# A helical minibinder for hypoxic response protein 1

A phenylalanine sat midway along a helix of bacterial hypoxic response protein 1, its ring surrounded by leucines, an isoleucine and glutamates. This was the target surface facing an 89-residue minibinder.

Target sequence: MSVGRICIREVDVIGPDESARVAASRMHARKVGTLIVVDQSMTPVGLVTDRDLTIRVLAEGKDAHRTTVRQIMSAAPSTVQEDTSIEDALAIMRSGTFRRLPVVDEDDQLVGILSLDDILELLAEEFSEIGWLLKQEEPGSLGERWQSGVGPEA

Starting binder sequence: DDDDDDDDKFLKAALRFLYLLSLFKQILRLVSEKIRKYFFKIAKTLYHNFEYYVKNNNDDDDDDDAKRILFFLKFELDDIEEEDERLRR

A model of the two together, with the target as the first chain:
Amino acid sequence: MSVGRICIREVDVIGPDESARVAASRMHARKVGTLIVVDQSMTPVGLVTDRDLTIRVLAEGKDAHRTTVRQIMSAAPSTVQEDTSIEDALAIMRSGTFRRLPVVDEDDQLVGILSLDDILELLAEEFSEIGWLLKQEEPGSLGERWQSGVGPEA
Amino acid sequence: DDDDDDDDKFLKAALRFLYLLSLFKQILRLVSEKIRKYFFKIAKTLYHNFEYYVKNNNDDDDDDDAKRILFFLKFELDDIEEEDERLRR
Repeated sequence: MSVGRICIREVDVIGPDESARVAASRMHARKVGTLIVVDQSMTPVGLVTDRDLTIRVLAEGKDAHRTTVRQIMSAAPSTVQEDTSIEDALAIMRSGTFRRLPVVDEDDQLVGILSLDDILELLAEEFSEIGWLLKQEEPGSLGERWQSGVGPEA
Repeated sequence: DDDDDDDDKFLKAALRFLYLLSLFKQILRLVSEKIRKYFFKIAKTLYHNFEYYVKNNNDDDDDDDAKRILFFLKFELDDIEEEDERLRR
């Protein structure tokens, strides 16, 4: 299972020189709590969250119009590619305590985001698939009666 | 027709369950206690379905592989639950 199969491709972005005010307005308009900070080449350079705005702008009494995203973002995010395995992506999430990883292409350009919610959805799908497989092998199926016979299976 | 065996489907389900347990163990400390509780409720239900299958389809001694698989599933589930207990302390 690869990152590219389960990641979200509609990703909201912002530039590092845009203001905290613009970040807040975009989060509000887009109804999201996280923006990926990208440079001119669409390469991820940071993450900024509504919690960052609350703590690093509002709580510290800074002017949202004069404070830049670069000043308050979590810089240098770990990234993954579409062909990265889920297991490798989870190892990265655990090592950096990141709940979200930008997904990039071969040119390091942003193509999606992988979040813990996507992993939870994968788990839910696996639960359902396992349940379906076990129903097909429950007692009373015609195939199971045939295979429980002694002589024919020798 | 050659590869559609009921034992093969049981093994596939067990391997998927082990994969699911492995994934959840990797995110255990990243998710809320509420999510951990839901996971264990569902995982224990699935384990009991495996247990039911083995007990009702094990008519002879040659199903030792299914019993070994069941033991390993229980061991992995208990290991994750023990980790969760440490996080709650």

The phenylalanine was the target's F127, and the binder's first two helices both lay against it. To one side, the target offered a hydrophobic patch of L90, M93 and L116, bordered by E87 and R94. To the other, I130, L133 and L134 led toward the acidic E137.

All structures and binding outcomes here were computed predictions, and none was measured in an experiment. At each step, a script made replacements in the parent sequence, meaning the best design so far. The replacements were carried forward only if the variant came out ahead of that parent.

## The first helix and its neighbors

Step 1 combined F10Y, I27L and L30N in the binder's first helix. F10 had only grazed the target's E137, while I27 had rested against L90, L116 and I119. L30 had covered M93, R94 and L116 and shared a backbone hydrogen bond with R99. The variant was expected to be a much weaker binder, and it could not be placed reliably on the target. A polar asparagine probably suited the hydrophobic patch poorly, although the three effects could not be separated.

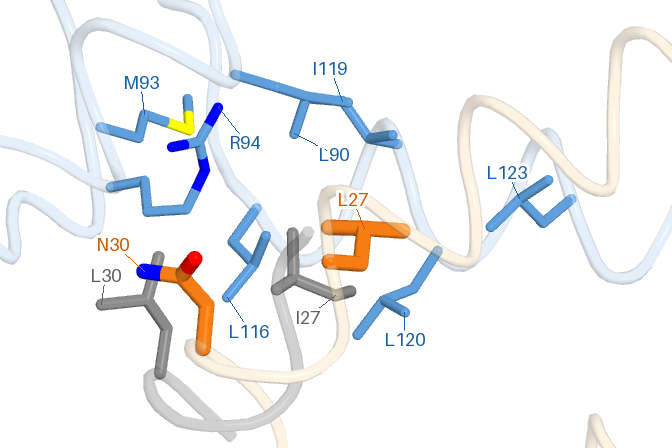
I27L and L30N near the target's L90, M93, R94 and L116, with old side chains in gray, new ones in orange and target residues in blue. These views use one predicted model apiece and draw its polar contacts as dashes; a bond that most other predictions lack is treated as absent in the text.

Step 2 introduced Y19L, L20P and F39N. Y19 had hydrogen-bonded to the target's E87, L20 had touched E126 and F127, and F39 had met F127 from the second helix. The modelled interface deteriorated sharply, leaving no trustworthy binding geometry. Each replacement offered a possible cause: leucine lacks tyrosine's hydroxyl, proline disrupts helices, and asparagine is a poor partner for an aromatic ring.

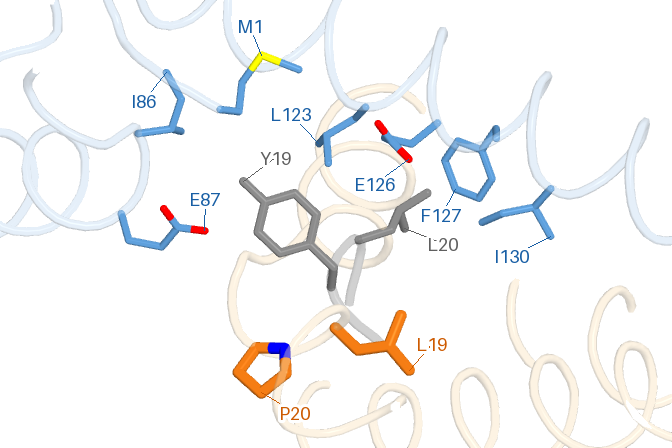
L20P and Y19L, with the variant laid onto the earlier design's pose near the target's E87, E126 and F127.

Step 3 tested R16F alone. The arginine had formed a salt bridge with the target's E126 and leaned on E129 and I130. The prediction was essentially unchanged. The new ring lay against E126 and I130, and the binder's L21 reached F127, while F24 lost the target's L123 and I27 lost L116. Nonpolar contact may have made up for the salt bridge, which appeared dispensable.

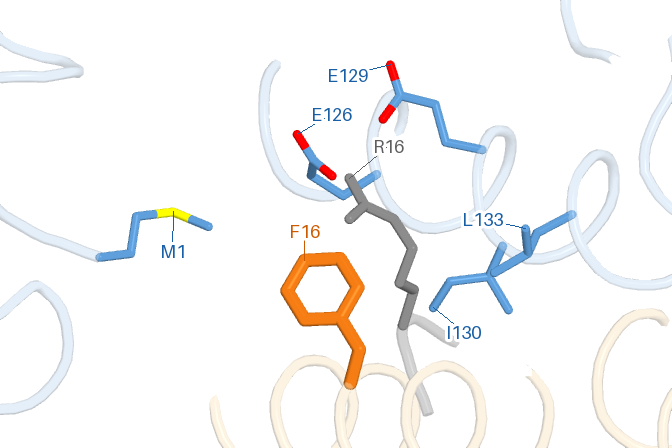
R16F beside the target's E126, E129, I130 and L133.

Step 4 brought together F17W, Y53H and D59Y. F17 had touched the target's I130, Y53 had hydrogen-bonded to E137, and D59 had sat in a loop with no lasting target contact. This design came out far behind in the prediction, with its position on the target uncertain. Tryptophan may have crowded the region around I130, or the shorter histidine may have fallen short of E137.

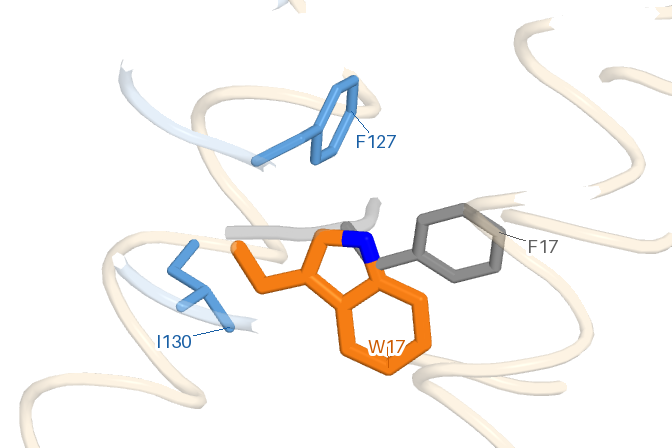
F17W next to the target's F127 and I130.

## The rim of the site

In step 5, K12M replaced a lysine that had just brushed the target's L133. The variant came out level with the parent sequence in the prediction. Methionine found no steady partner, so its hydrophobic surface presumably had nothing to contribute.

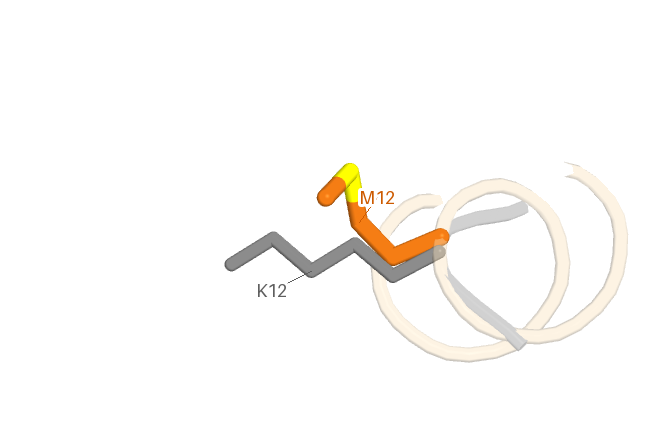
K12M, with the old binder laid onto the new pose and no target residue close enough to draw.

Step 6 made D5E near the binder's N-terminus, where the aspartate had had no persistent contact with the target. The modelled interface held steady. Glutamate kept the same charge and likewise stayed unengaged.

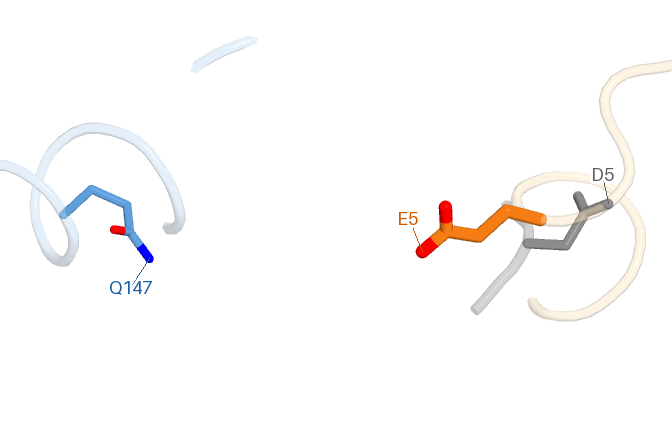
D5E with the target's Q147.

Step 7 paired K9R with Q26E. K9 had lain against the target's E137, and Q26 against L90 and R94, with a backbone hydrogen bond to the latter. The variant was expected to bind about as well as the parent sequence. R9 touched L133 and hydrogen-bonded to Q136, while E26 kept the backbone bond and added a salt bridge with R94. However, their contacts with E137 and L90 disappeared, as did that between the binder's F24 and the target's L123. The gains and losses may simply have cancelled.

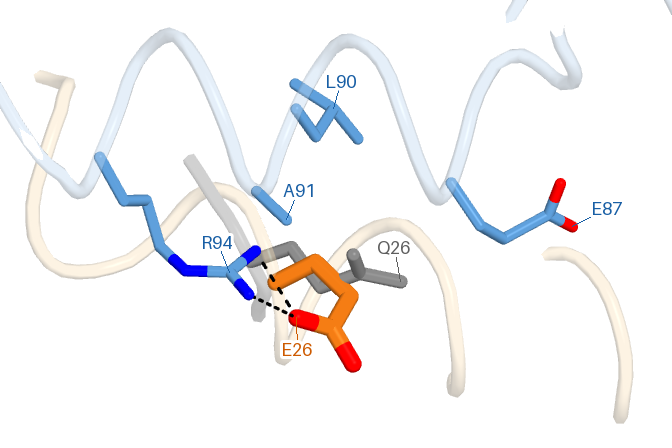
Q26E among the target's E87, L90, A91 and R94.

## The hydrophobic surfaces on either side of F127

Step 8 changed only the second helix, with F50K. The phenylalanine had covered the target's I130 and L134. The result was expected to be a weaker binder, and no dependable pose emerged. This single replacement suggested that those two aliphatic residues needed a nonpolar partner, a role that a flexible, charged lysine filled poorly.

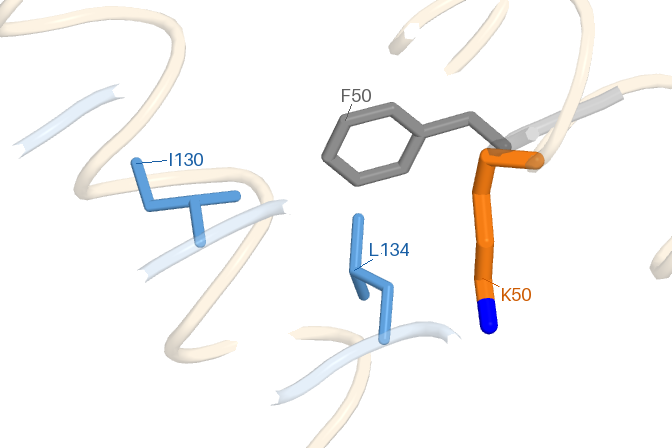
F50K facing the target's I130 and L134.

Step 9 combined F17R, F24M and F50Y. These phenylalanines had contacted the target's I130, L123, and the I130 and L134 pair, respectively. The modelled interface deteriorated severely, and the binder's placement became unreliable. Bringing both a charge and a hydroxyl toward I130 was a plausible cause, though losing the ring beside L123 could also have mattered.

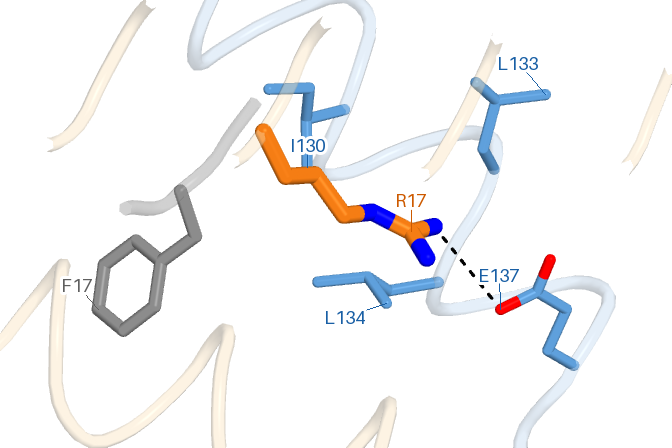
F17R near the target's I130, L133, L134 and E137.

Step 10 made K9R, I27A and F39W. K9 had touched the target's E137, I27 had contacted L90, L116 and I119, and F39 had lain against F127. The design came out behind in the prediction, without a well-defined complex. Since K9R had been tolerated in step 7, suspicion fell on the space left by alanine or the extra bulk of tryptophan.

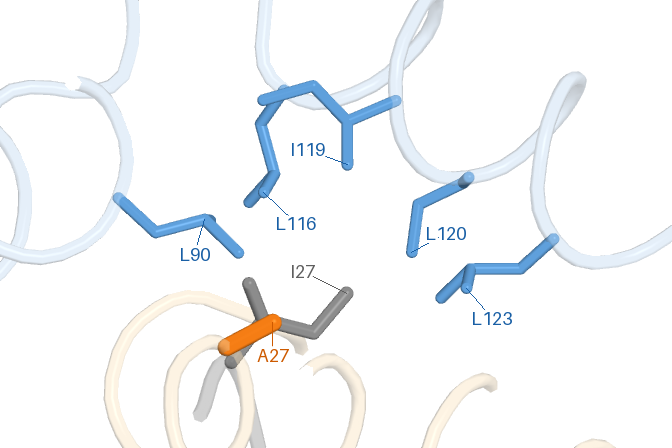
I27A opposite the target's L90, L116, I119, L120 and L123.

Step 11 joined K12Q with L30E. K12 had made only glancing contact with the target's L133, whereas L30 had engaged M93, R94, L116 and R99. The variant was expected to bind more weakly, and its orientation could not be established. Position 12 had already accepted methionine, making L30E the likelier cause. Even with target arginines nearby, a carboxylate against M93 and L116 was probably costly.

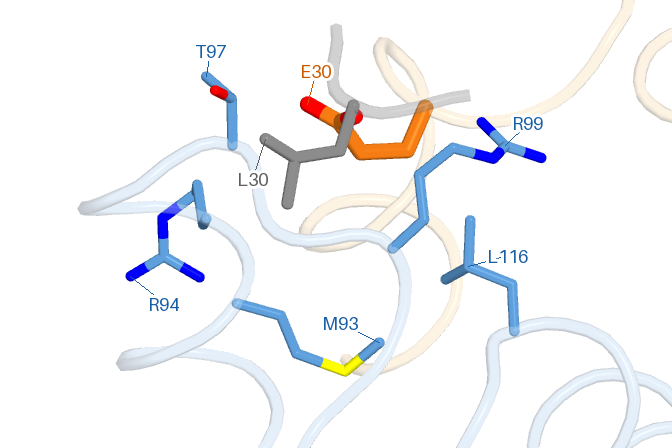
L30E among the target's M93, R94, T97, R99 and L116.

## The second helix

Step 12 removed a hydroxyl with Y38F, at a position that had made no consistent contact with the target. The variant came out ahead in the prediction and became the parent sequence. F38 also stayed clear of the target, although the binder's Y19 gained a contact with the target's E126. The contacts did not readily explain the gain, which may have been indirect.

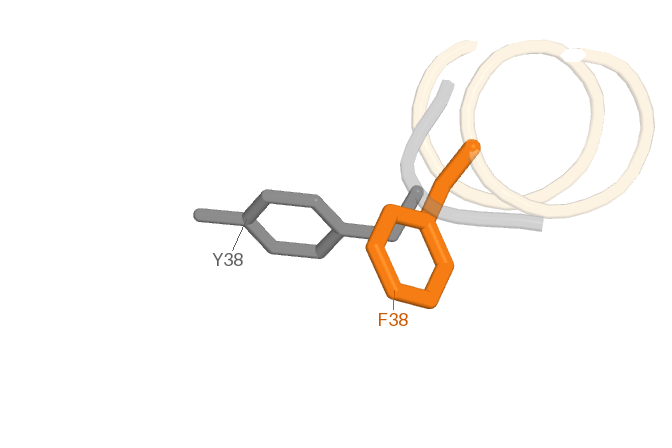
Y38F, with no target residue near enough to be drawn.

Step 13 added D2N, F10L and I42M. In this parent, neither D2 nor F10 had a steady partner, while I42 touched the target's F127. The modelled interface improved, and all three replacements were carried forward. M42 still contacted F127, and N2 and L10 remained off the target. Flexible methionine may have fitted the ring better, or one fewer negative charge may have helped near an acidic surface, but no replacement could be credited separately.

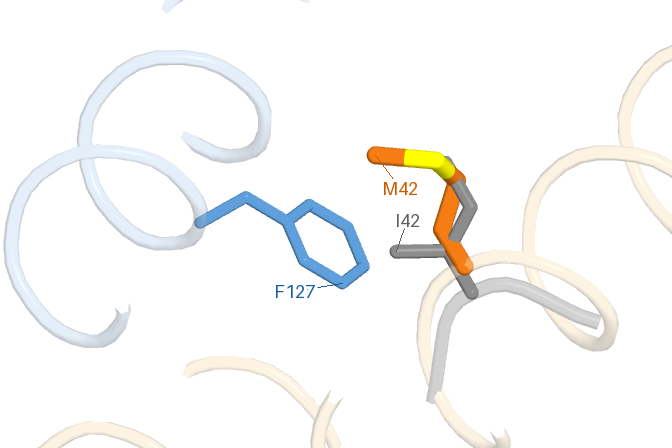
I42M beside the target's F127.

## The patch around L90 and L116

Step 14 tested I27A by itself, removing the isoleucine that had met the target's L90, L116 and I119. The variant was expected to bind about equally well and was not kept. Alanine only skimmed L90, and the binder shifted. Its R16 formed a salt bridge with the target's E129 in place of a looser contact, F17 reached F127 and Y19 reached M1, while A13 lost L133 and L134. The rearrangement seemed to offset the missing bulk. It also made F39W more suspect in step 10, though the parent had since changed.

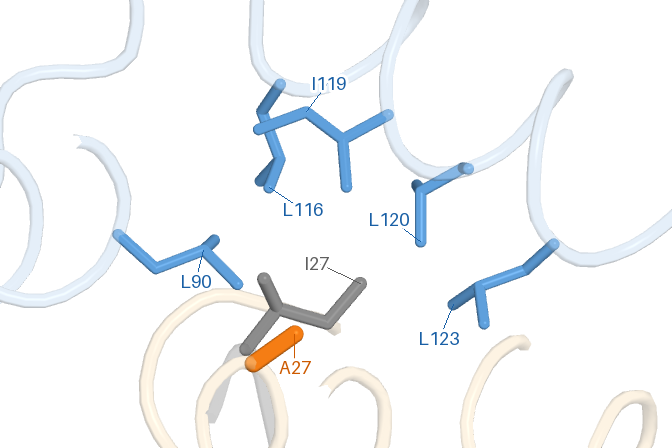
I27A near the target's L90, L116, I119, L120 and L123.

Step 15 made L30A one turn farther along the helix. The leucine had touched the target's M93, R94, T97 and L116, with its backbone hydrogen bond to R99 still present. The modelled interface deteriorated. Alanine scarcely reached L116, and the binder's Q26 lost its backbone hydrogen bond with the target's R94. Together with the asparagine and glutamate variants, this suggested that position 30 needed both size and hydrophobicity.

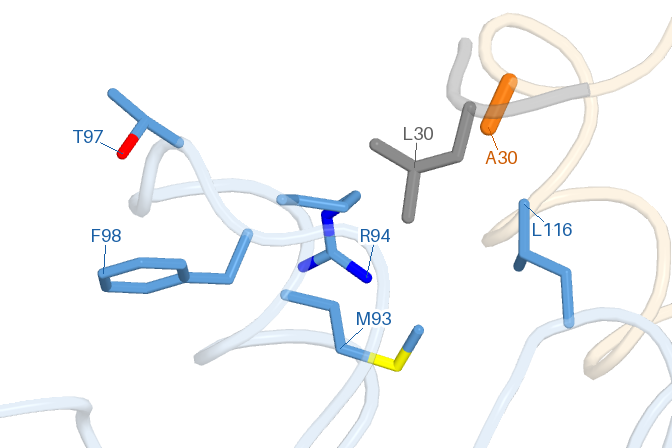
L30A opposite the target's M93, R94, T97, F98 and L116.

Step 16 combined K12V and L23A. K12 had lightly touched the target's L133, and L23 had rested on L122 and L123. The design fell far behind in the prediction, and no credible pose was found. Alanine may have left a gap near the middle of the interface, while valine, which is less comfortable in helices, may have unsettled the first helix.

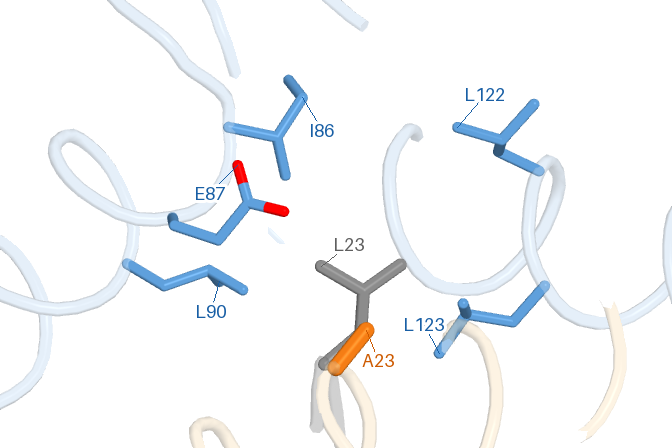
L23A facing the target's I86, E87, L90, L122 and L123.

## The region around L134 and E137

Step 17 introduced A13L and Y53K. A13 had touched the target's L133 and L134, and in this parent Y53 lay against L134. The variant was expected to be a stronger binder, and both replacements were retained. L13 extended to I130 as well as L133 and L134. K53 hydrogen-bonded to the backbone of L134 and E137 and lay along E137 and E138.

Elsewhere, the binder's R16 turned its E129 contact into a salt bridge, F17 moved from I130 to F127, and L23 lost L122. The binder's D6 also came close to the like-charged E137. Leucine plausibly filled spare hydrophobic space while lysine capped the acidic end of the target helix, but their contributions were not isolated.

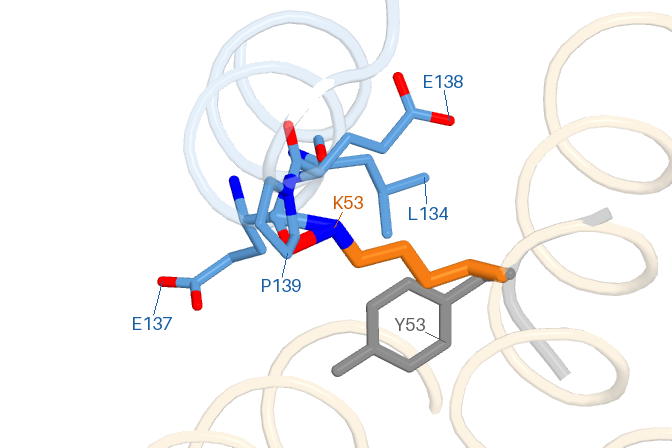
Y53K beside the target's L134, E137, E138 and P139.

## What the predictions favored

The best design came from step 17 and carried D2N, F10L, A13L, Y38F, I42M and Y53K. It came out far ahead of the starting design in the prediction, with a confidently modelled interface.

Final binder sequence: DNDDDDDDKLLKLALRFLYLLSLFKQILRLVSEKIRKFFFKMAKTLYHNFEYKVKNNNDDDDDDDAKRILFFLKFELDDIEEEDERLRR

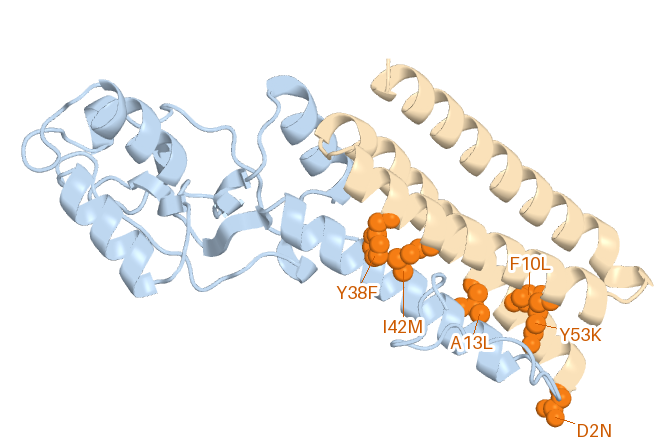
The whole final complex, with the target in pale blue, the binder in pale orange and side chains that differ from the start as orange spheres.

The predictions favored continuous hydrophobic cover along the target helix. The binder's F17, L20, F39, M42 and L46 surrounded the target's F127, while L13 and F50 covered I130 and L134. At the other end, L30 met the target's M93 and L116. Single replacements gave the clearest support for large nonpolar side chains at binder positions 30 and 50, whereas position 27 tolerated alanine.

Polar partners sat at the edges: the binder's Y19 at the target's E87, Q26 at R94, R16 at E126 and E129, and K53 at the end of the helix. Removing a salt bridge at position 16 or adding one at position 26 made little predicted difference, but hydrogen-bond donors and a positive charge appeared to suit position 53.

The predictions argued against shrinking L30 or putting charge on the target's hydrophobic patches. With less certainty, because these replacements came in groups, they also disfavored proline within the first helix, alanine at position 23, and tryptophan or polar side chains at positions 17 and 39.